# Side-chain substitutions in a minibinder against an adhesin head GIN domain

The starting design was a 93-residue minibinder with two helices, both of which met the strands and loops of its target, an auto-transporter adhesin head GIN domain-containing protein from unclassified Flavobacteriales. All structures and outcomes described here came from computational prediction and assessment of the interface, not from measurement.

Target sequence: MKKIGIIFIGLLMASPLFSQSDVRLSVCGKTTVEISSLDKCRSVEADQDGFKVYGFTVSFETADKKVIKFSLENNEILGDALEAIKKHQPTSIKLSNINLINAGGESVETSDVTIGLK

Starting binder sequence: HIEKIIIIILIILYILYKIITKIMEKNRKEIFKVVDEIMKKGKKLRPGDKKLEKEIAKLRKKLKKLTKKNSFYRKINRIIKHLYFILLIILLD

Structure prediction before any mutation:
Amino acid sequence: MKKIGIIFIGLLMASPLFSQSDVRLSVCGKTTVEISSLDKCRSVEADQDGFKVYGFTVSFETADKKVIKFSLENNEILGDALEAIKKHQPTSIKLSNINLINAGGESVETSDVTIGLK
Amino acid sequence: HIEKIIIIILIILYILYKIITKIMEKNRKEIFKVVDEIMKKGKKLRPGDKKLEKEIAKLRKKLKKLTKKNSFYRKINRIIKHLYFILLIILLD
């Protein structure tokens, strides 16, 4: 007789957590935020516990059709990037080159994210 | 006998899996320590601060080495897991 239960338990316990598909990114839990609210909360967040964002590029297009980009070494839209967003009042921003690490300490690749601004 | 040999190999694979997992956990803690330091310095970073830029770049290089090391250990543990279950199936046959 087969002891399939022992095999099943071992498979479940050893299942890797290093590959998470469909991690969703947001600014303060939202995909659309008011520009004025960025003074209170401006963090780029993953929708899963234990994930950390530690770098990203934020970009947007000005009224002149000129693209402005800022590379940040943290999880917040800070400094010159925030001031530029307030100055130019874009209708959206793009988050790219996102440095994301999962709870297991493994780098996770993500696609670019567009956040709507009001 | 061959059954006893398989059982010994299963015990060795289990112990090896546990040891590698402990090493990966130690490295995970260091990874998050490095990530926190990058973010702390990144909040202070101003354009043209080349000293801080260099410090962050050094930390990112260290982080890349640590994450690559744990990625390798994760692959090893996956191989150990598959071999363990193959031998277990053979034993139960």

Binder residues V35, M39, R60 and L63 gathered around the target's Y54, a strand residue. Salt bridges joined binder D36 to target K52, binder R60 to target E73, binder K43 to target E76, and binder R74 to target E106. Binder R28 and F32 lay against the target loop around A103. Every mutation below was made in the binder, on the best design so far, called the working design.

## Trial 1. Y17W and F32L

With Y17W and F32L in place, the binder appeared to underperform the working design in the prediction. Position 17, on helix 1, had no stable target contact with either ring. F32 had spanned the target's K52, A103 and G105, whereas leucine reached only K52. The smaller side chain probably left the loop less well covered, although the two mutations were not separated. Neither was kept.

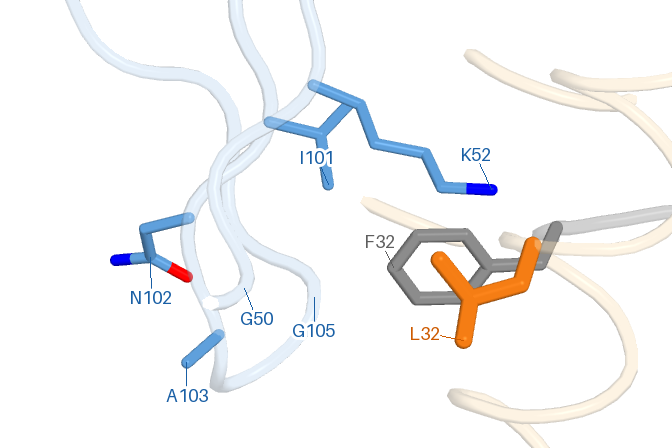
F32L beside the target's K52, A103 and G105, with the old side chain in gray, the new one in orange and target residues in blue. Dashes in these pictures mark polar contacts in a single prediction; the discussion ignores those that don't recur across predictions.

## Trial 2. V35Q, D36S and R60F

The combination of V35Q, D36S and R60F was likely a major predicted setback. The variant could not be placed reliably on the target, so only the former contacts offered an explanation. V35 had given the target's Y54 and I101 a nonpolar neighbour, and D36 had paired with target K52. R60, on helix 2, had formed hydrogen bonds to target N99 and the Y54 backbone, besides its salt bridge to E73. Serine and phenylalanine could replace neither charge, and the set was discarded.

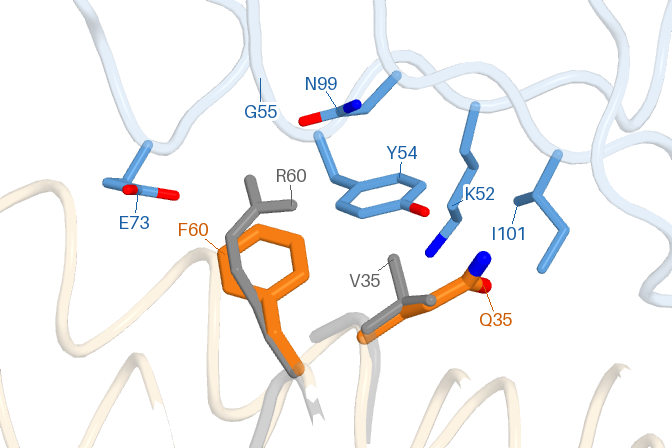
V35Q and R60F laid onto the earlier design's pose, near the target's Y54, E73, N99 and I101.

## Trial 3. Y14Q, Y17F and N70Q

With Y14Q, Y17F and N70Q, the binder was expected to bind more tightly. Positions 14 and 17 had no lasting target contact before or after. N70, on helix 2, had none either, but glutamine, longer by one methylene, hydrogen-bonded to the backbone of target G104 and rested against G105 and E106. A glycine-rich loop leaves its backbone accessible to an amide, making N70Q the most plausible contributor, though it was not tested alone. Binder L63 also gained contact with target I101, while a few helix 1 contacts lapsed. All three mutations entered the working design.

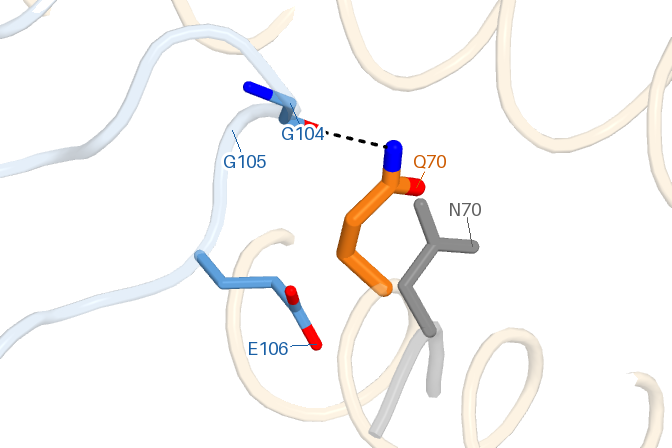
N70Q beside the target's G104, G105 and E106.

## Trial 4. R60L, L63D and R74N

After R60L, L63D and R74N, the binder was predicted to hold the target far more loosely than the working design did, and no dependable complex emerged. These helix 2 mutations removed the arginines paired with the target's E73 and E106, and put a carboxylate where leucine had met the target's Y54 and I101. Lost charge pairing and the cost of burying an acid could each have contributed. The variant was dropped.

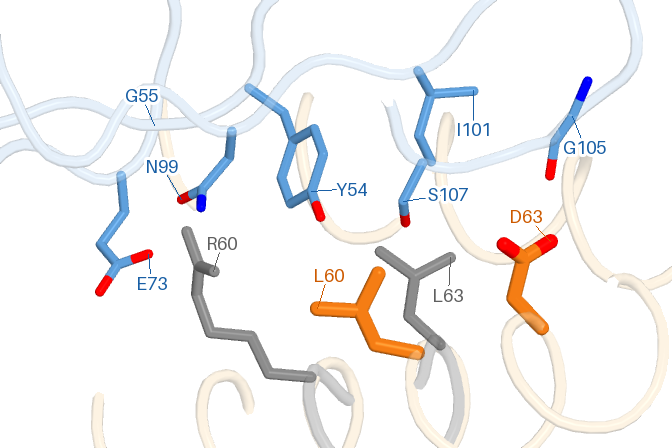
R60L and L63D laid onto the earlier design's pose, near the target's Y54, E73 and I101.

## Trial 5. I56P and L92S

Taken as a pair, I56P and L92S appeared to disfavor binding in the model. I56 had leaned on the target's E73, which proline only grazed, and binder R60 lost its hydrogen bond to target N99. Proline lacks a backbone amide hydrogen and may have disturbed helix 2 a turn before that arginine. Near the binder's C-terminus, L92S gave up only a marginal contact with target K3. Both were set aside.

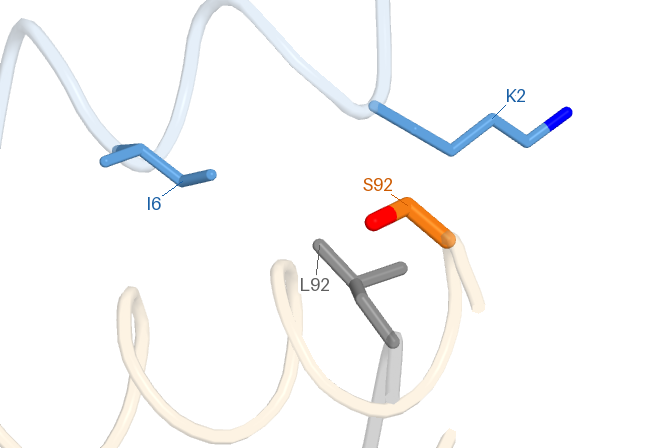
L92S with the target's K2 and I6.

## Trial 6. I38K and D93N

With I38K and D93N in place, the modelled binder appeared to fall short of the working design. I38, on helix 1, had only brushed the target's Y54 and E73. Lysine hydrogen-bonded to the backbone of both and formed a salt bridge with E73, but binder R60 lost its contacts with the side chain of target Y54 and with N99, and binder L63 left target I101. The lysine may have competed for a site that R60 already served, so that new bonds came at the expense of old ones. Terminal residue 93 had no stable target contact in either form. The working design was unchanged.

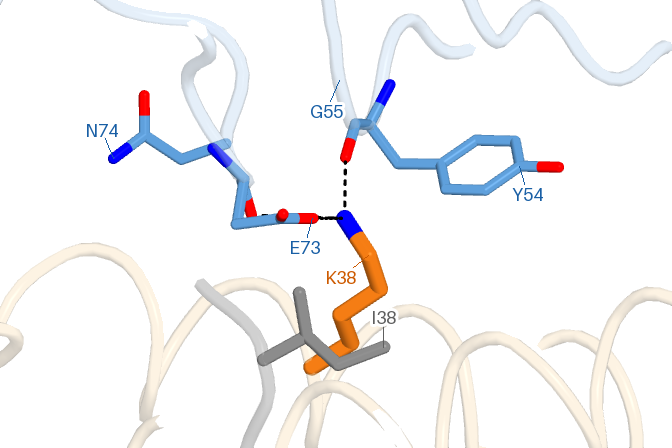
I38K beside the target's Y54, G55, E73 and N74.

## Trial 7. I56E and Q70M

The pairing of I56E and Q70M was likely a severe setback for predicted binding. Glutamate still touched the target's E73, as isoleucine had, but brought a like charge close to it. Methionine could not reproduce the hydrogen bond from Q70 to target G104 and only skimmed that loop. Binder R74 picked up a bond to the G104 backbone, apparently without making up the loss. Either mutation could have been costly, and neither was retained.

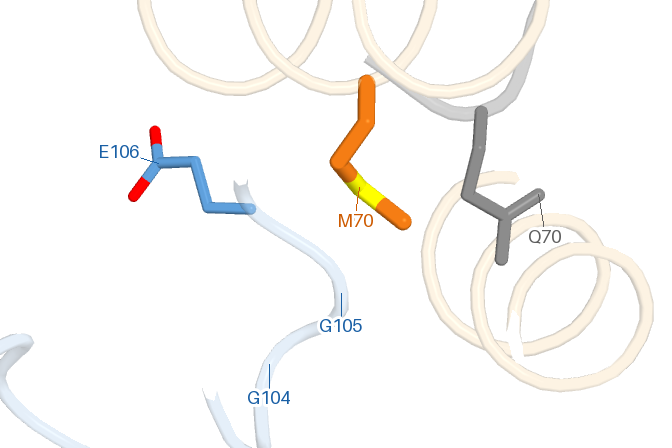
Q70M beside the target's G104, G105 and E106.

## Trial 8. M39Q, L45Y and L63M

With M39Q, L45Y and L63M, the binder was expected to bind less tightly. M39, on helix 1, had stretched across the target's K52, Y54 and N75. Glutamine kept Y54 and hydrogen-bonded to the backbone of target V53, but let go of K52 and N75, suggesting that the bond was a poor exchange for broad nonpolar coverage. L45Y removed a faint contact between the binder's loop and target E73, while M63 touched target Y54 and I101 as leucine had. None was carried forward.

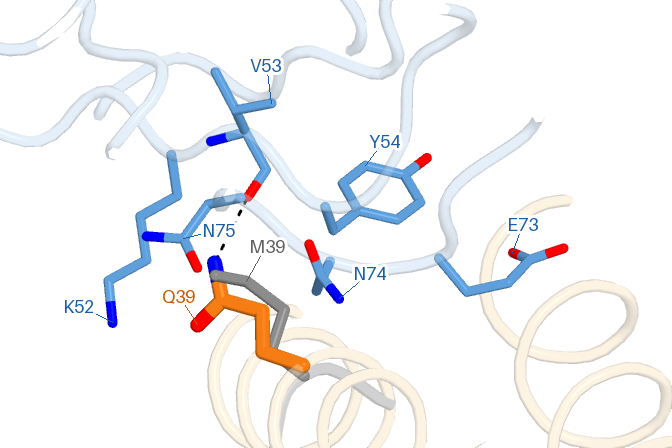
M39Q among the target's K52, V53, Y54 and N75.

## Trial 9. I31V and R78E

After I31V and R78E, the binder was predicted to grip the target more tightly than the working design did. I31, on helix 1, had touched the target's I101 and G105, and the shorter valine kept only G105. Position 78, on helix 2, had no stable target contact with either charge. Elsewhere, binder S71 gained a hydrogen bond to target E106 and binder L63 lost contact with target I101. The helices may have settled differently against the loop, but the contacts did not clearly explain the gain. Both mutations joined the working design.

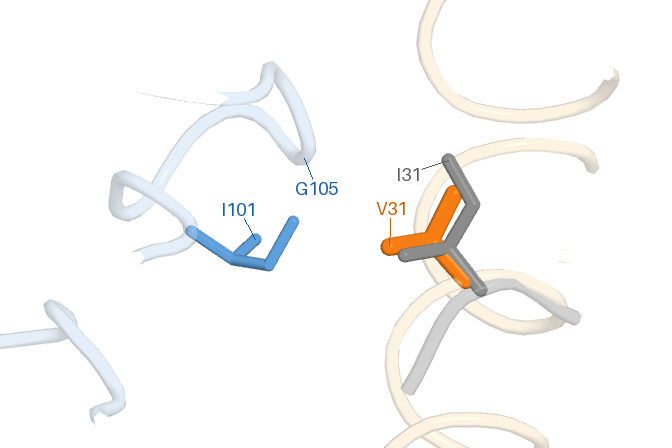
I31V beside the target's I101 and G105.

## Trial 10. L63F, Q70M and K81R

Taken together, L63F, Q70M and K81R appeared to disfavor predicted binding strongly, and the binder's placement became uncertain. L63 had rested on the target's Y54, where a rigid ring may have been hard to accommodate. Q70M again removed the amide that bonded to target G104, while K81 had made no persistent target contact. The variant was rejected.

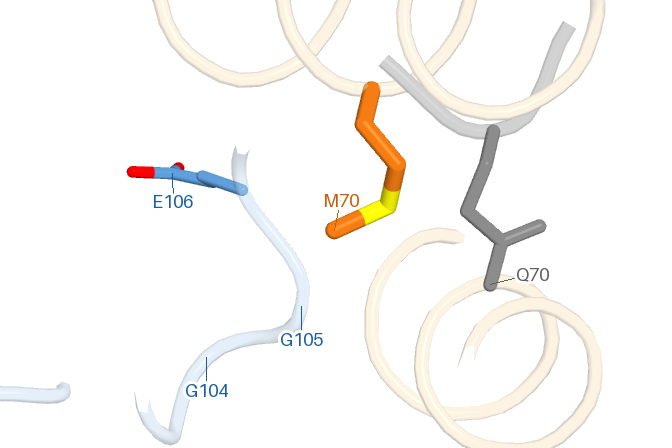
Q70M with the target loop residues G104, G105 and E106.

## Trial 11. I2L and K40E

With I2L and K40E in place, the binder appeared to match the working design in the prediction. Neither helix 1 position engaged the target before or after, which probably explains why even a charge reversal was tolerated. Binder V31 gained contact with target I101 without evident benefit, and the mutations were not adopted.

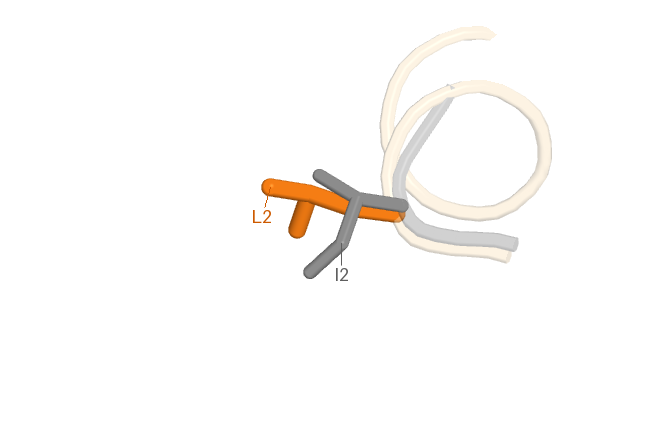
I2L, with the old binder laid onto the new pose and no target residue close enough to be drawn.

## Trial 12. Q14Y, K22E and V35A

The set of Q14Y, K22E and V35A was likely a wash for predicted binding. Positions 14 and 22 stayed out of contact, and the harmless return of tyrosine suggested that Y14Q had mattered little earlier. V35 had pressed against the target's K52 and Y54, which alanine scarcely reached. Binder V31 and L63 both gained contact with target I101, perhaps offsetting the lost bulk. The working design stood.

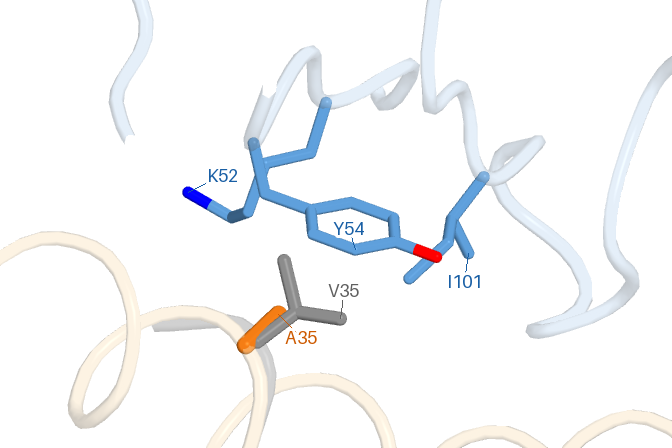
V35A beside the target's K52, Y54 and I101.

## Trial 13. T67R, F85W and L92V

With T67R, F85W and L92V, the binder was expected to bind much less tightly. T67, on helix 2, had lightly touched the target's I101, G105 and S107. Arginine lay against I101 and S107 and hydrogen-bonded to the latter, but binder Q70 lost contact with target G105 and binder S71 lost its bond to target E106. The long side chain may have pushed the next helical turn away from the loop. Positions 85 and 92 had no stable target contact in either form. All three mutations were discarded.

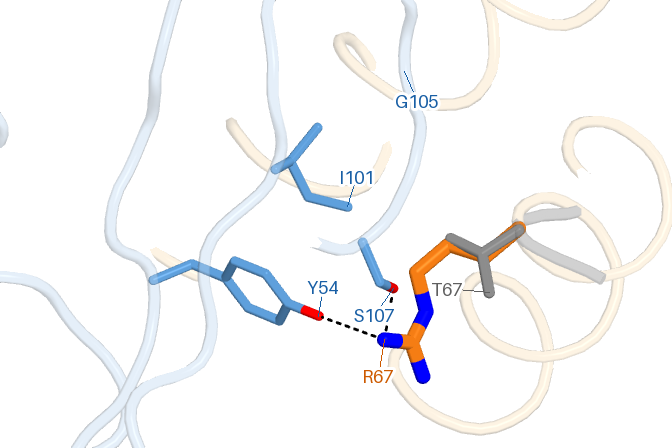
T67R near the target's I101, G105 and S107.

## Trial 14. I38P, I56E and R60M

After I38P, I56E and R60M, the modelled binder held the target far more loosely than the working design did, and it shifted position. Proline, a poor fit within helix 1, lost the contact that I38 had made with target Y54, and binder V35 and M39 left that ring too. M60 touched the target's Y54 and E73 but lacked arginine's salt bridge and its hydrogen bond to N99. Target E73 thus lost a positive partner while gaining a negative neighbour in binder E56, probably compounding the damage. Nothing was kept.

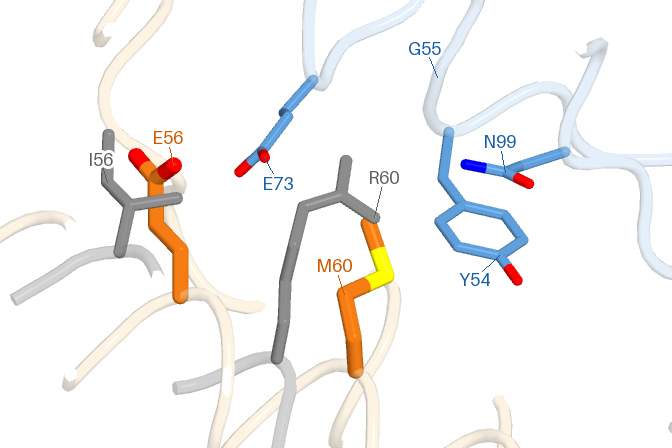
R60M and I56E near the target's Y54, E73 and N99.

## Trial 15. V31L, L63F and F85L

Taken as a group, V31L, L63F and F85L appeared to weigh heavily against binding in the model. L31 touched target G105 as valine had, F63 added target I101 to its contact with Y54, and position 85 stayed out of contact. However, binder R28 lost its hydrogen bond to the backbone of target A103, and binder Q70 withdrew from target G105 and E106. Extra bulk at 31 and 63 may have held the loop away from these polar partners. The set was not retained.

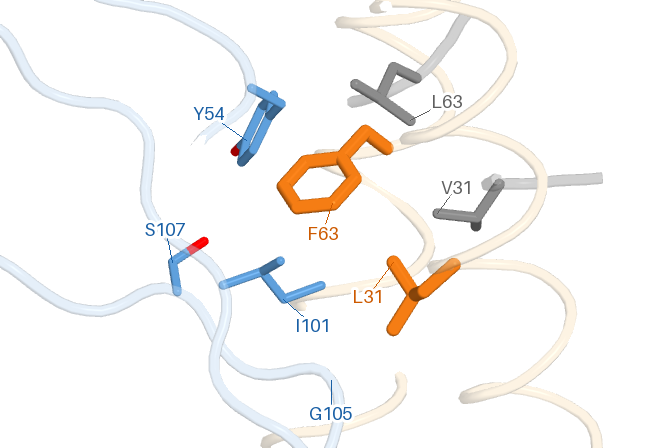
L63F and V31L near the target's Y54, I101 and G105.

## Trial 16. D36N, G42V and L63M

With D36N, G42V and L63M in place, the binder appeared to bind less well than the working design in the prediction. N36 reduced the salt bridge with target K52 to a hydrogen bond. V42, on helix 1, pressed on target E73, which glycine had hardly touched, while binder I56 lost E73 and binder R60 lost target N99. M63 reached target I101 in addition to Y54. Weaker charge pairing and crowding near E73 were both plausible causes, and the mutations were dropped.

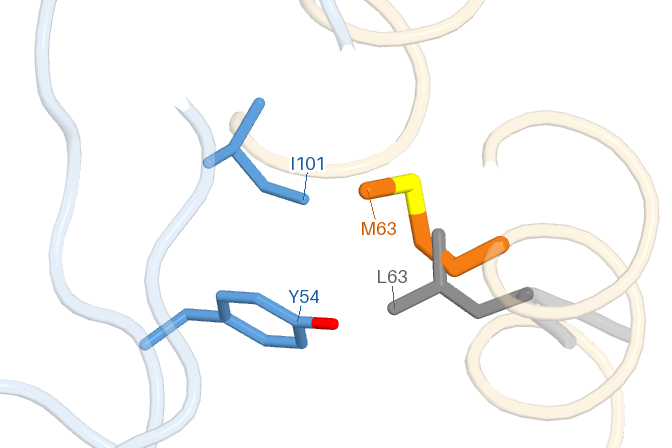
L63M beside the target's Y54 and I101.

## The final design and the target's preferences

The best design overall was that of trial 9, carrying Y14Q, Y17F, I31V, N70Q and R78E. It was predicted to bind far better than the starting design, with a confidently modelled interface.

Final binder sequence: HIEKIIIIILIILQILFKIITKIMEKNRKEVFKVVDEIMKKGKKLRPGDKKLEKEIAKLRKKLKKLTKKQSFYRKINEIIKHLYFILLIILLD

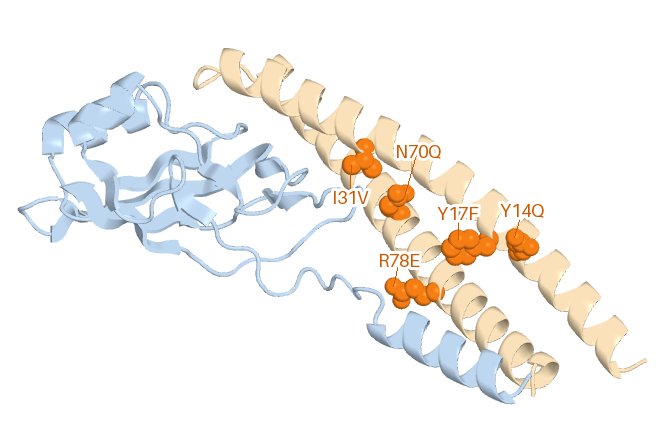
The whole final complex, with the target in pale blue, the binder in pale orange and the side chains that differ from the start as orange spheres.

Because mutations always came in groups, preferences at single positions remained inferences. The predictions favored a nonpolar surround for the target's Y54, supplied by binder V35, I38, M39 and L63, with F32 covering target K52, I101 and A103. Alanine was tolerated at 35, whereas every variant that replaced L63 fared worse. Around this centre they favored complementary charges: binder D36 for target K52, binder R74 for target E106, and especially binder R60 for target E73, since every variant lacking that arginine fared far worse. Along the target loop from A103 to E106, they favored hydrogen-bonding side chains at binder R28, Q70 and S71, with a compact valine at 31.

The predictions argued against prolines within the helices, an acid in place of binder I56 beside target E73, and methionine in place of the amide at 70. They also disfavored added bulk at binder positions 31, 42, 63 and 67, and a lysine at 38, where new contacts tended to come with the loss of established ones.